The binder covers a mostly helical, arginine-rich surface of a bacterial Rrf2 family transcriptional regulator. It is an 83-residue minibinder that meets this surface with its second and third helices and the loop between them. All structures are models, and each verdict on whether binding rises, falls or holds comes from computation rather than measurement.

Target sequence: MSASSRFAVAVHILALLETNANQALSSSSIAASVNTNPVVIRRILGRLNKAGLVHTEYGADGGTRLARAAHEITLNDIYHATENCRILPLHASSPNQDCRCGRTIQPVLSSIFSSAEAAMQQVLANKSLAEVVREMQAQAKPPVVQPS

Starting binder sequence: SRNERIKREVLSFLRYLIRKTKSPRFRQQLEQDLRDVENMPDFKEQSAMEVLAEIEFDLEELPPDEKDEFKKILEGLMEEIKQ

This is the structural model for those sequences.
């Protein structure tokens, strides 16, 4: 898989917490919903906690709950909490600097790639977790068909 | 079985990293990973690849000397598991 599913799983976790507001969910319950192994869930929860998106309590009554209102959380907030590298990386090694193309290509691509990433982040910044949850709930409800 | 061999290899790798790392926070996370993997009832190749991908992600936060060494070993293990 060329892109990480980490972001999608993080959105799933937060949506689950929002739909179960007033309850702290265990990592076992979260892992069951996502259908993935507990190492993945625990590491993503740690990143979300570090970013201030969830709060985790330990002990017998412990669990995880949202730390911010869902309408205040954007998908861009979640994206930045869960990704640590560029989507469009440049060359792994420096190109040949004795070549005119080699010494000039990275600054040009860097500018273009940054613009593309900014456009993606703008789309994500315009969508809140609350909107995602509302859209999920709309899709779960069967269409209402009225006889005429 | 193949899944039992894969689980043993992942556990061995985790124990190696726990012993070798000089980063206490990374060690603590690996110790929790070890417990999680030990307790997984249905550990298979996909489970192993998911665990190793998360470790690979965390390796990027380490000092370069640890990162390069551990990444080389991790990549070798990933290739071995796919066979």
């Amino acid at each position: 898989m060329s892109a990480s599913s980490r972001f999608a799983v993080a959105v799933h976790i937060l949506a689950l917490l929002e739909t179960n507001a007033n309850q702290a969910l265990s990592s076992s319950s979260i892992a069951a919903s996502v259908n993935t192994n507990p190492v993945v869930i625990r590491r993503i929860l740690g990143r979300l906690n570090k970013a201030g998106l969830v709060h985790t309590e330990y002990g017998a009554d412990g669990g995880t709950r949202l730390a911010r209102a869902a309408h205040e959380i954007t998908l861009n907030d979640i994206y930045h909490a869960t990704e640590n590298c560029r989507i469009l990386p440049l060359h792994a090694s420096s190109p040949n600097q004795d070549c005119r193309c080699g010494r000039t290509i990275q600054p040009v691509l860097s500018s273009i790639f940054s613009s593309a990433e900014a456009a993606m982040q703008q789309v994500l910044a315009n969508k809140s977790l609350a909107e995602v949850v509302r859209e999920m709930q709309a899709q779960a409800k069967p269409p209402v068909v009225q006889p005429s | 079985s193949r899944n039992e061999r894969i689980k043993r290899e992942v556990l061995s790798f985790l124990r190696y990293l726990i012993r070798k790392t000089k980063s206490p926070r990374f060690r603590q996370q690996l110790e929790q990973d070890l417990r999680d993997v030990e307790n997984m009832p249905d550990f298979k190749e996909q489970s192993a690849m998911e665990v190793l991908a998360e470790i690979e992600f965390d390796l990027e936060e380490l000092p370069p000397d640890e990162k390069d060494e551990f990444k080389k070993i991790l990549e070798g293990l990933m290739e071995e598991i796919k066979q």

On the target, Arg6, Arg42, Arg43 and Arg47 supply positive charge, Pro38, Val39 and Val40 form a nonpolar patch, and Asn37 and Asn84 lie in flanking loops. The starting binder places Asp33, Asp36, Glu54 and Asp58 against the arginines and Val51 against the patch. It serves as the first working design, the best so far, with which each mutant is compared.

The A53Q mutant shows essentially unchanged predicted binding. Ala53, in the binder's third helix, only grazes target Arg6, and glutamine makes similarly faint contact with target Met1. The longer side chain appears to find little to engage, and alanine stays.

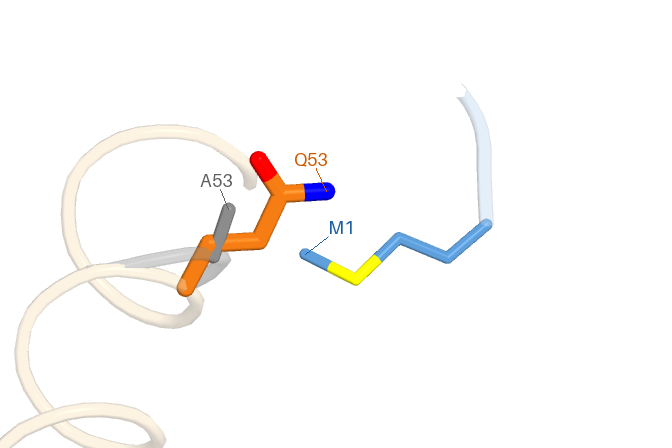
The A53Q swap near target Met1, with the old side chain in gray, the new one in orange and target residues in blue, as in all close-ups. Here and below, any dashes link polar atoms that lie close in one sampled model; some don't hold up in repeat predictions, and the text doesn't count them.

The D36N/V37A mutant is predicted to associate far less readily than the working design, and it cannot be placed reliably on the target. In the second helix, binder Asp36 lies against target Pro38 and Val39 and forms a salt bridge with Arg42, whereas binder Val37 merely brushes Val39. Asparagine keeps the shape of aspartate without its charge, a plausible cause, although the alanine may also contribute. Neither swap is kept.

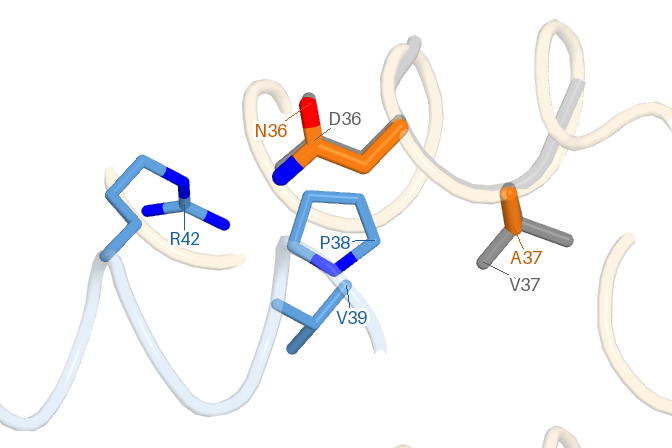
D36N/V37A overlaid on the working design's pose, with target Pro38, Val39 and Arg42.

With S47T, modelled binding comes out stronger. Ser47, in the binder's third helix, scarcely reaches target Asn37, but threonine rests against it, presumably helped by the added methyl group. Binder Glu54 also gains packing with target Arg6 and a backbone hydrogen bond with Arg47, while binder Phe57 meets target Thr82. This mutant becomes the working design.

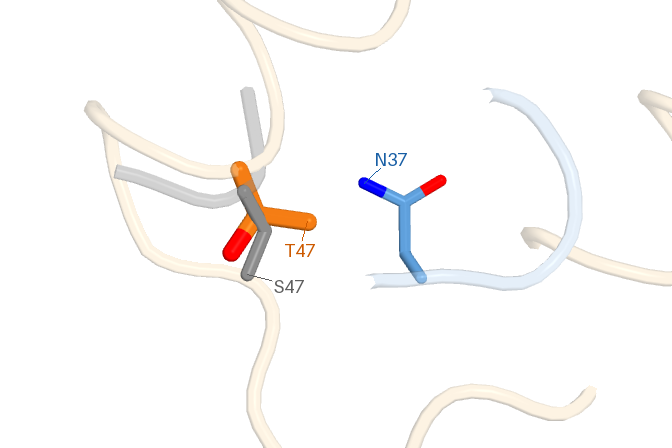
The S47T swap beside target Asn37.

L30V brings a loss in predicted affinity and is dropped. Leucine and valine at this second-helix position both make only marginal contact with target Arg43, so the contacts do not explain the result. Valine's lower helix propensity is one possibility.

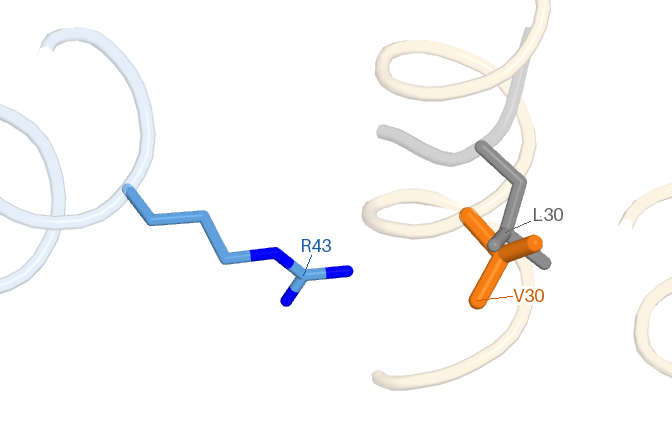
The L30V swap near target Arg43.

The D58F mutant, set against the working design, is a much weaker binder by prediction. Asp58, in the binder's third helix, pairs with target Arg43 and Arg47, while phenylalanine only skims Arg43. Binder Glu54 also loses its salt bridge and backbone hydrogen bond with Arg47 and its packing with Arg6. A new hydrogen bond from binder Gln29 to target Arg43 evidently cannot make up for the missing carboxylate, and Asp58 remains.

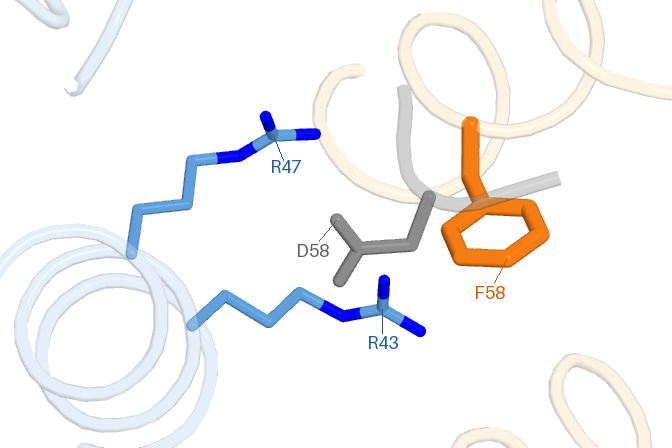
The D58F swap with target Arg43 and Arg47.

The D33H/E54H mutant shows sharply reduced computed binding, and its position on the target is uncertain. In the working design, binder Asp33 on the second helix touches target Val39 and pairs with Arg43. Binder Glu54 on the third lies against target Val40 and Arg43 and forms salt bridges with Arg6 and Arg47. Histidine is bulky and largely neutral, so it is unlikely to reproduce this pairing. The loss cannot be assigned to either swap alone, and both are discarded.

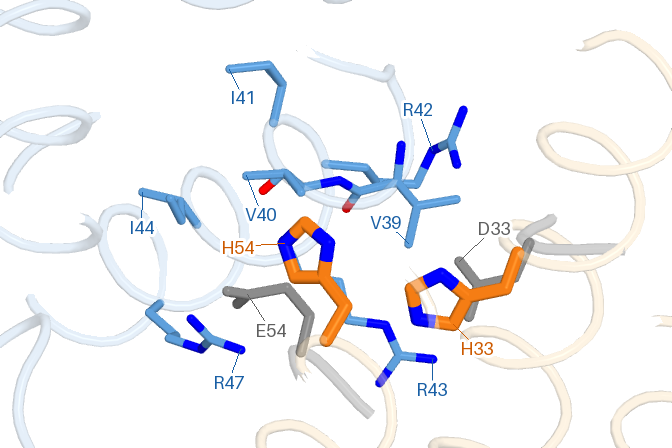
D33H/E54H overlaid on the working design's pose, with target residues Val39 through Ile44 and Arg47.

The Q29N/E54Q mutant is expected to associate less readily and is not adopted. Binder position 29, in the second helix, stays at the fringe of the target arginines. Gln54 retains packing with target Val40 and Arg43 but gives up the links to Arg6 and Arg47, and binder Phe57 loses a backbone hydrogen bond with target Asn84. Binder Glu61 now pairs with Arg47, and Asp58 leans on Arg43. The lost charge at 54 is the likelier cause, though it is not isolated here.

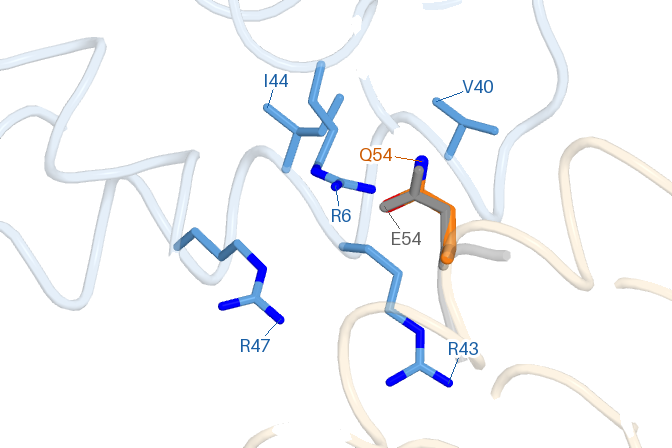
The E54Q swap among target Arg6, Val40, Arg43, Ile44 and Arg47.

With D36R/A53K, predicted binding comes out far weaker, and no dependable binding mode emerges. Arginine replaces the binder aspartate that pairs with target Arg42. Lysine replaces Ala53, which in the working design has a backbone hydrogen bond with target Arg6. Each swap brings positive charge toward an arginine, so repulsion at either site could be responsible. The working design stands.

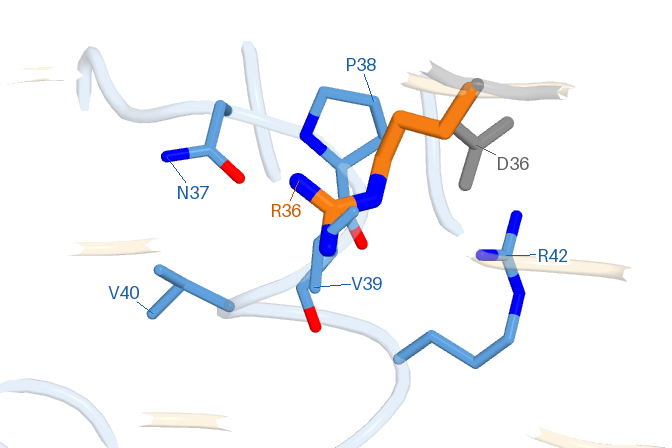
The D36R swap overlaid on the working design's pose, with target Asn37, Pro38, Val39, Val40 and Arg42.

Q32R gives a loss in computed affinity. Gln32, in the binder's second helix, lies along target Arg42, and the replacement puts a like charge close to that residue. The backbone hydrogen bond between binder Glu54 and target Arg47 also disappears. Repulsion is the simplest reading, and glutamine is retained.

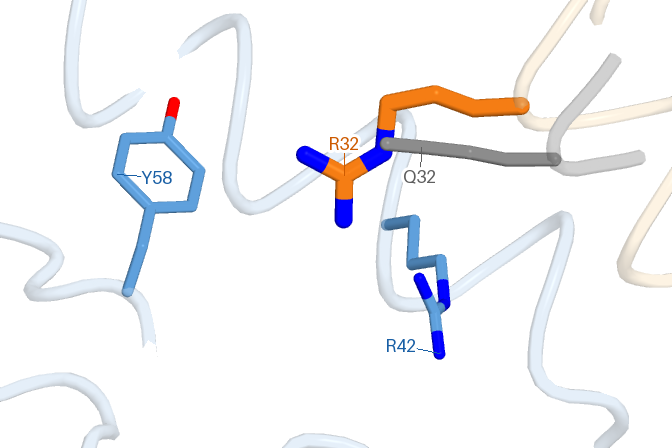
The Q32R swap with target Arg42 and Tyr58.

The V51M mutant is modelled as a much weaker binder than the working design. Methionine at this third-helix position still contacts target Val39, as valine does, but binder Asp36 and Met40 both lose their packing with target Pro38. The longer side chain may hold the neighboring part of the binder away from the nonpolar patch. Val51 stays.

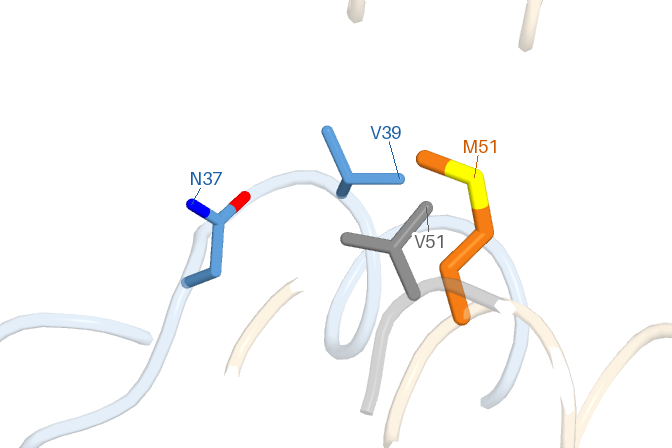
The V51M swap beside target Asn37 and Val39.

The D33E/D36S mutant shows greatly reduced predicted binding, with no trustworthy placement on the target. Glutamate preserves the charge of binder Asp33 but extends its reach, which could disturb the pairing with target Arg43. Serine removes the charge with which binder Asp36 engages target Arg42. Their effects cannot be separated, and neither is carried forward.

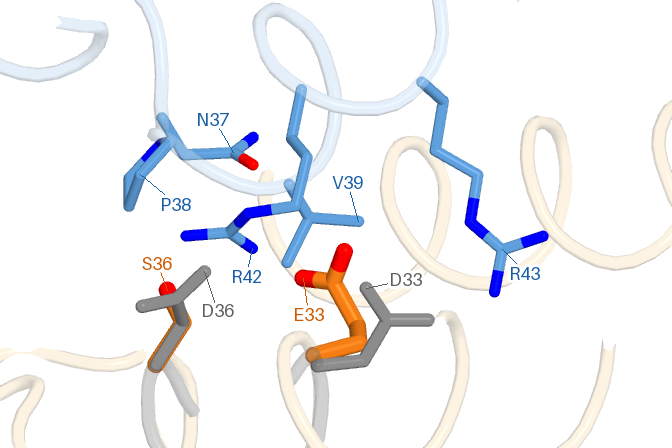
D33E/D36S overlaid on the working design's pose, with target Asn37, Pro38, Val39, Arg42 and Arg43.

The M40A/E60K mutant is computed to associate more readily and becomes the working design. Met40, in the binder's loop, lies against target Asn37 and Pro38, whereas alanine only grazes Asn37. Binder position 60, in the third helix, remains peripheral to target Asn84. The surrounding contacts shift: binder Asp36 gains a backbone hydrogen bond with target Asn37, Val51 settles against that same residue, and Glu50 moves its hydrogen bond from Asn37 to target Thr36. Binder Glu54 loses its backbone hydrogen bond with target Arg47, and Phe57 leaves target Thr82. A smaller residue at 40 may let the target loop sit closer, but neither swap can be credited alone.

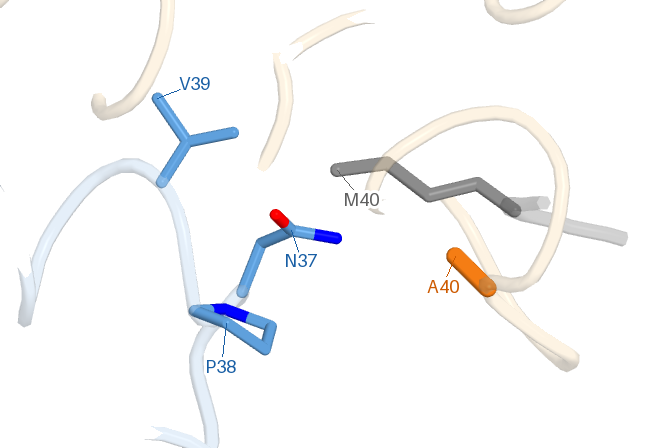
The M40A swap with target Asn37, Pro38 and Val39.

With V51N, expected binding comes out far weaker, and the binder's placement becomes uncertain. Val51 in the working design rests against target Asn37 and Val39, and asparagine puts a polar amide into this largely nonpolar contact. Together with the methionine result, this suggests that the site needs both compactness and hydrophobicity. Valine is kept.

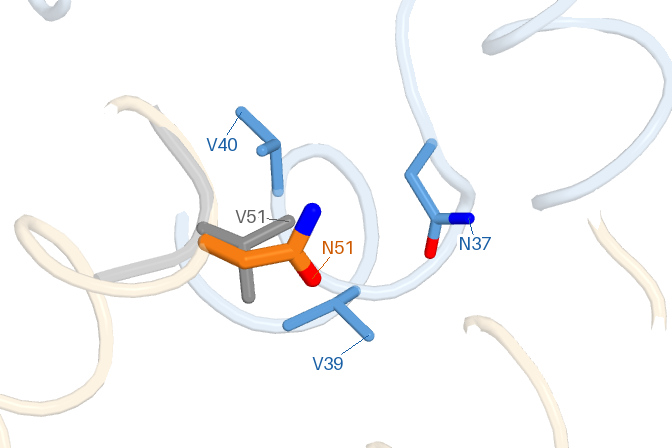
V51N overlaid on the working design's pose, with target Asn37, Val39 and Val40.

Q29E yields a gain in predicted affinity. Binder Gln29 only brushes target Arg42 and Arg43, while glutamate, nearly identical in shape, forms a salt bridge with Arg42. Binder Glu54 also reaches target Ile44 and recovers its backbone hydrogen bond with Arg47, and binder Ile55 meets target Arg43. The added charge probably turns a fringe position into a useful anchor, and the mutant becomes the working design.

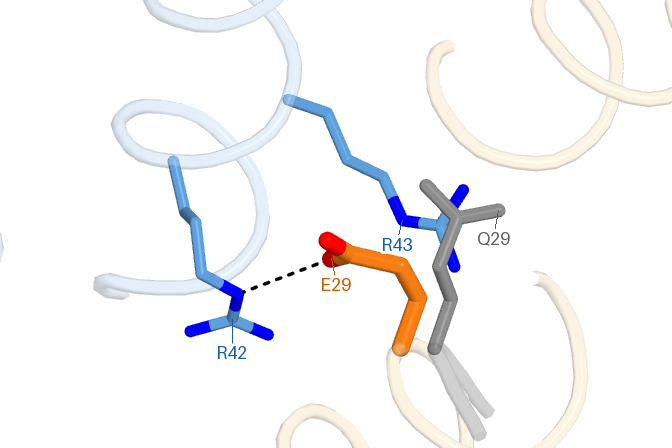
The Q29E swap with target Arg42 and Arg43.

The D33Y/E54N mutant, compared with the working design, is a far weaker binder in the model and has no well-defined position on the target. Binder Asp33 pairs with target Arg42 and Arg43, and binder Glu54 with Arg6 and Arg47. Bulky tyrosine and short asparagine are both uncharged, so neither can maintain these salt bridges. Their individual shares are unknown, and both are rejected.

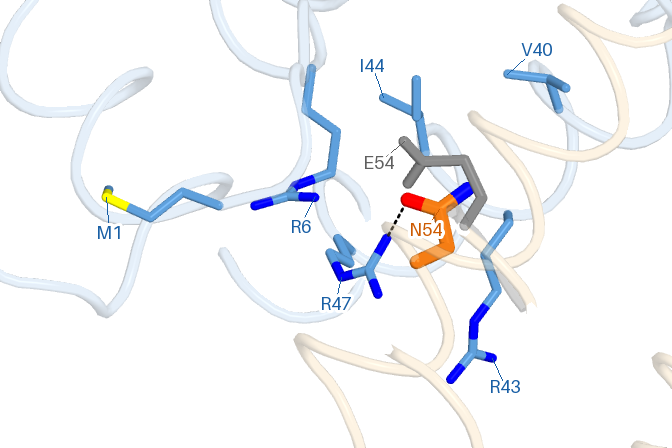
The E54N swap overlaid on the working design's pose, with target Met1, Arg6, Val40, Arg43, Ile44 and Arg47.

The E29R mutant shows reduced predicted binding. Arginine gives up the salt bridge from binder Glu29 to target Arg42 and lies against Arg43, bringing like charges together. Binder Asp58 gains packing with Arg43, but Ile55 loses it, and Glu54 loses its backbone hydrogen bond with target Arg47. This reversal supports the inference that negative charge suits position 29, and glutamate stays.

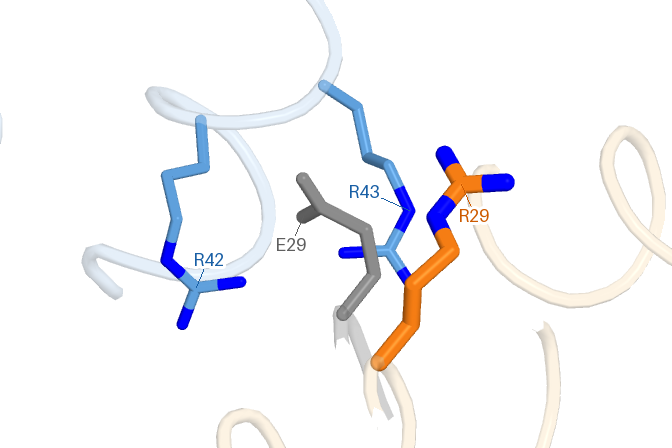
The E29R swap with target Arg42 and Arg43.

The best design overall carries Q29E/M40A/S47T/E60K. It is predicted to bind far more strongly than the starting binder, and its interface is modelled with confidence.

Final binder sequence: SRNERIKREVLSFLRYLIRKTKSPRFRQELEQDLRDVENAPDFKEQTAMEVLAEIEFDLKELPPDEKDEFKKILEGLMEEIKQ

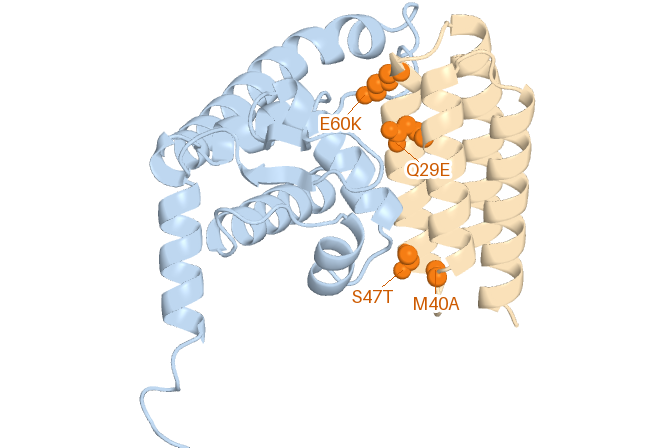
The whole final complex, with the target in pale blue, the binder in pale orange and the side chains that differ from the start as orange spheres.

Against this target, the predictions favor acidic side chains aimed at the arginines. Binder Glu29 and Asp36 engage target Arg42, Asp33 spans Arg42 and Arg43, Glu54 spans Arg6 and Arg47, and Asp58 spans Arg43 and Arg47. At the edge, binder Glu61 pairs with target Lys50. Single swaps support the charges at 29 and 58, whereas the evidence for 33, 36 and 54 comes from double mutants.

Near target Asn37 and Val39, the models favor compact side chains: valine at binder position 51 and threonine at 47, with alanine at 40 supported only in combination with Lys60. Binder Phe43, Ile55 and Phe57 add packing but are not varied here. The predictions argue against removing the central carboxylates, placing a long or polar residue at 51, substituting valine for Leu30, or bringing arginine close to the target's own arginines, as at binder positions 29 and 32.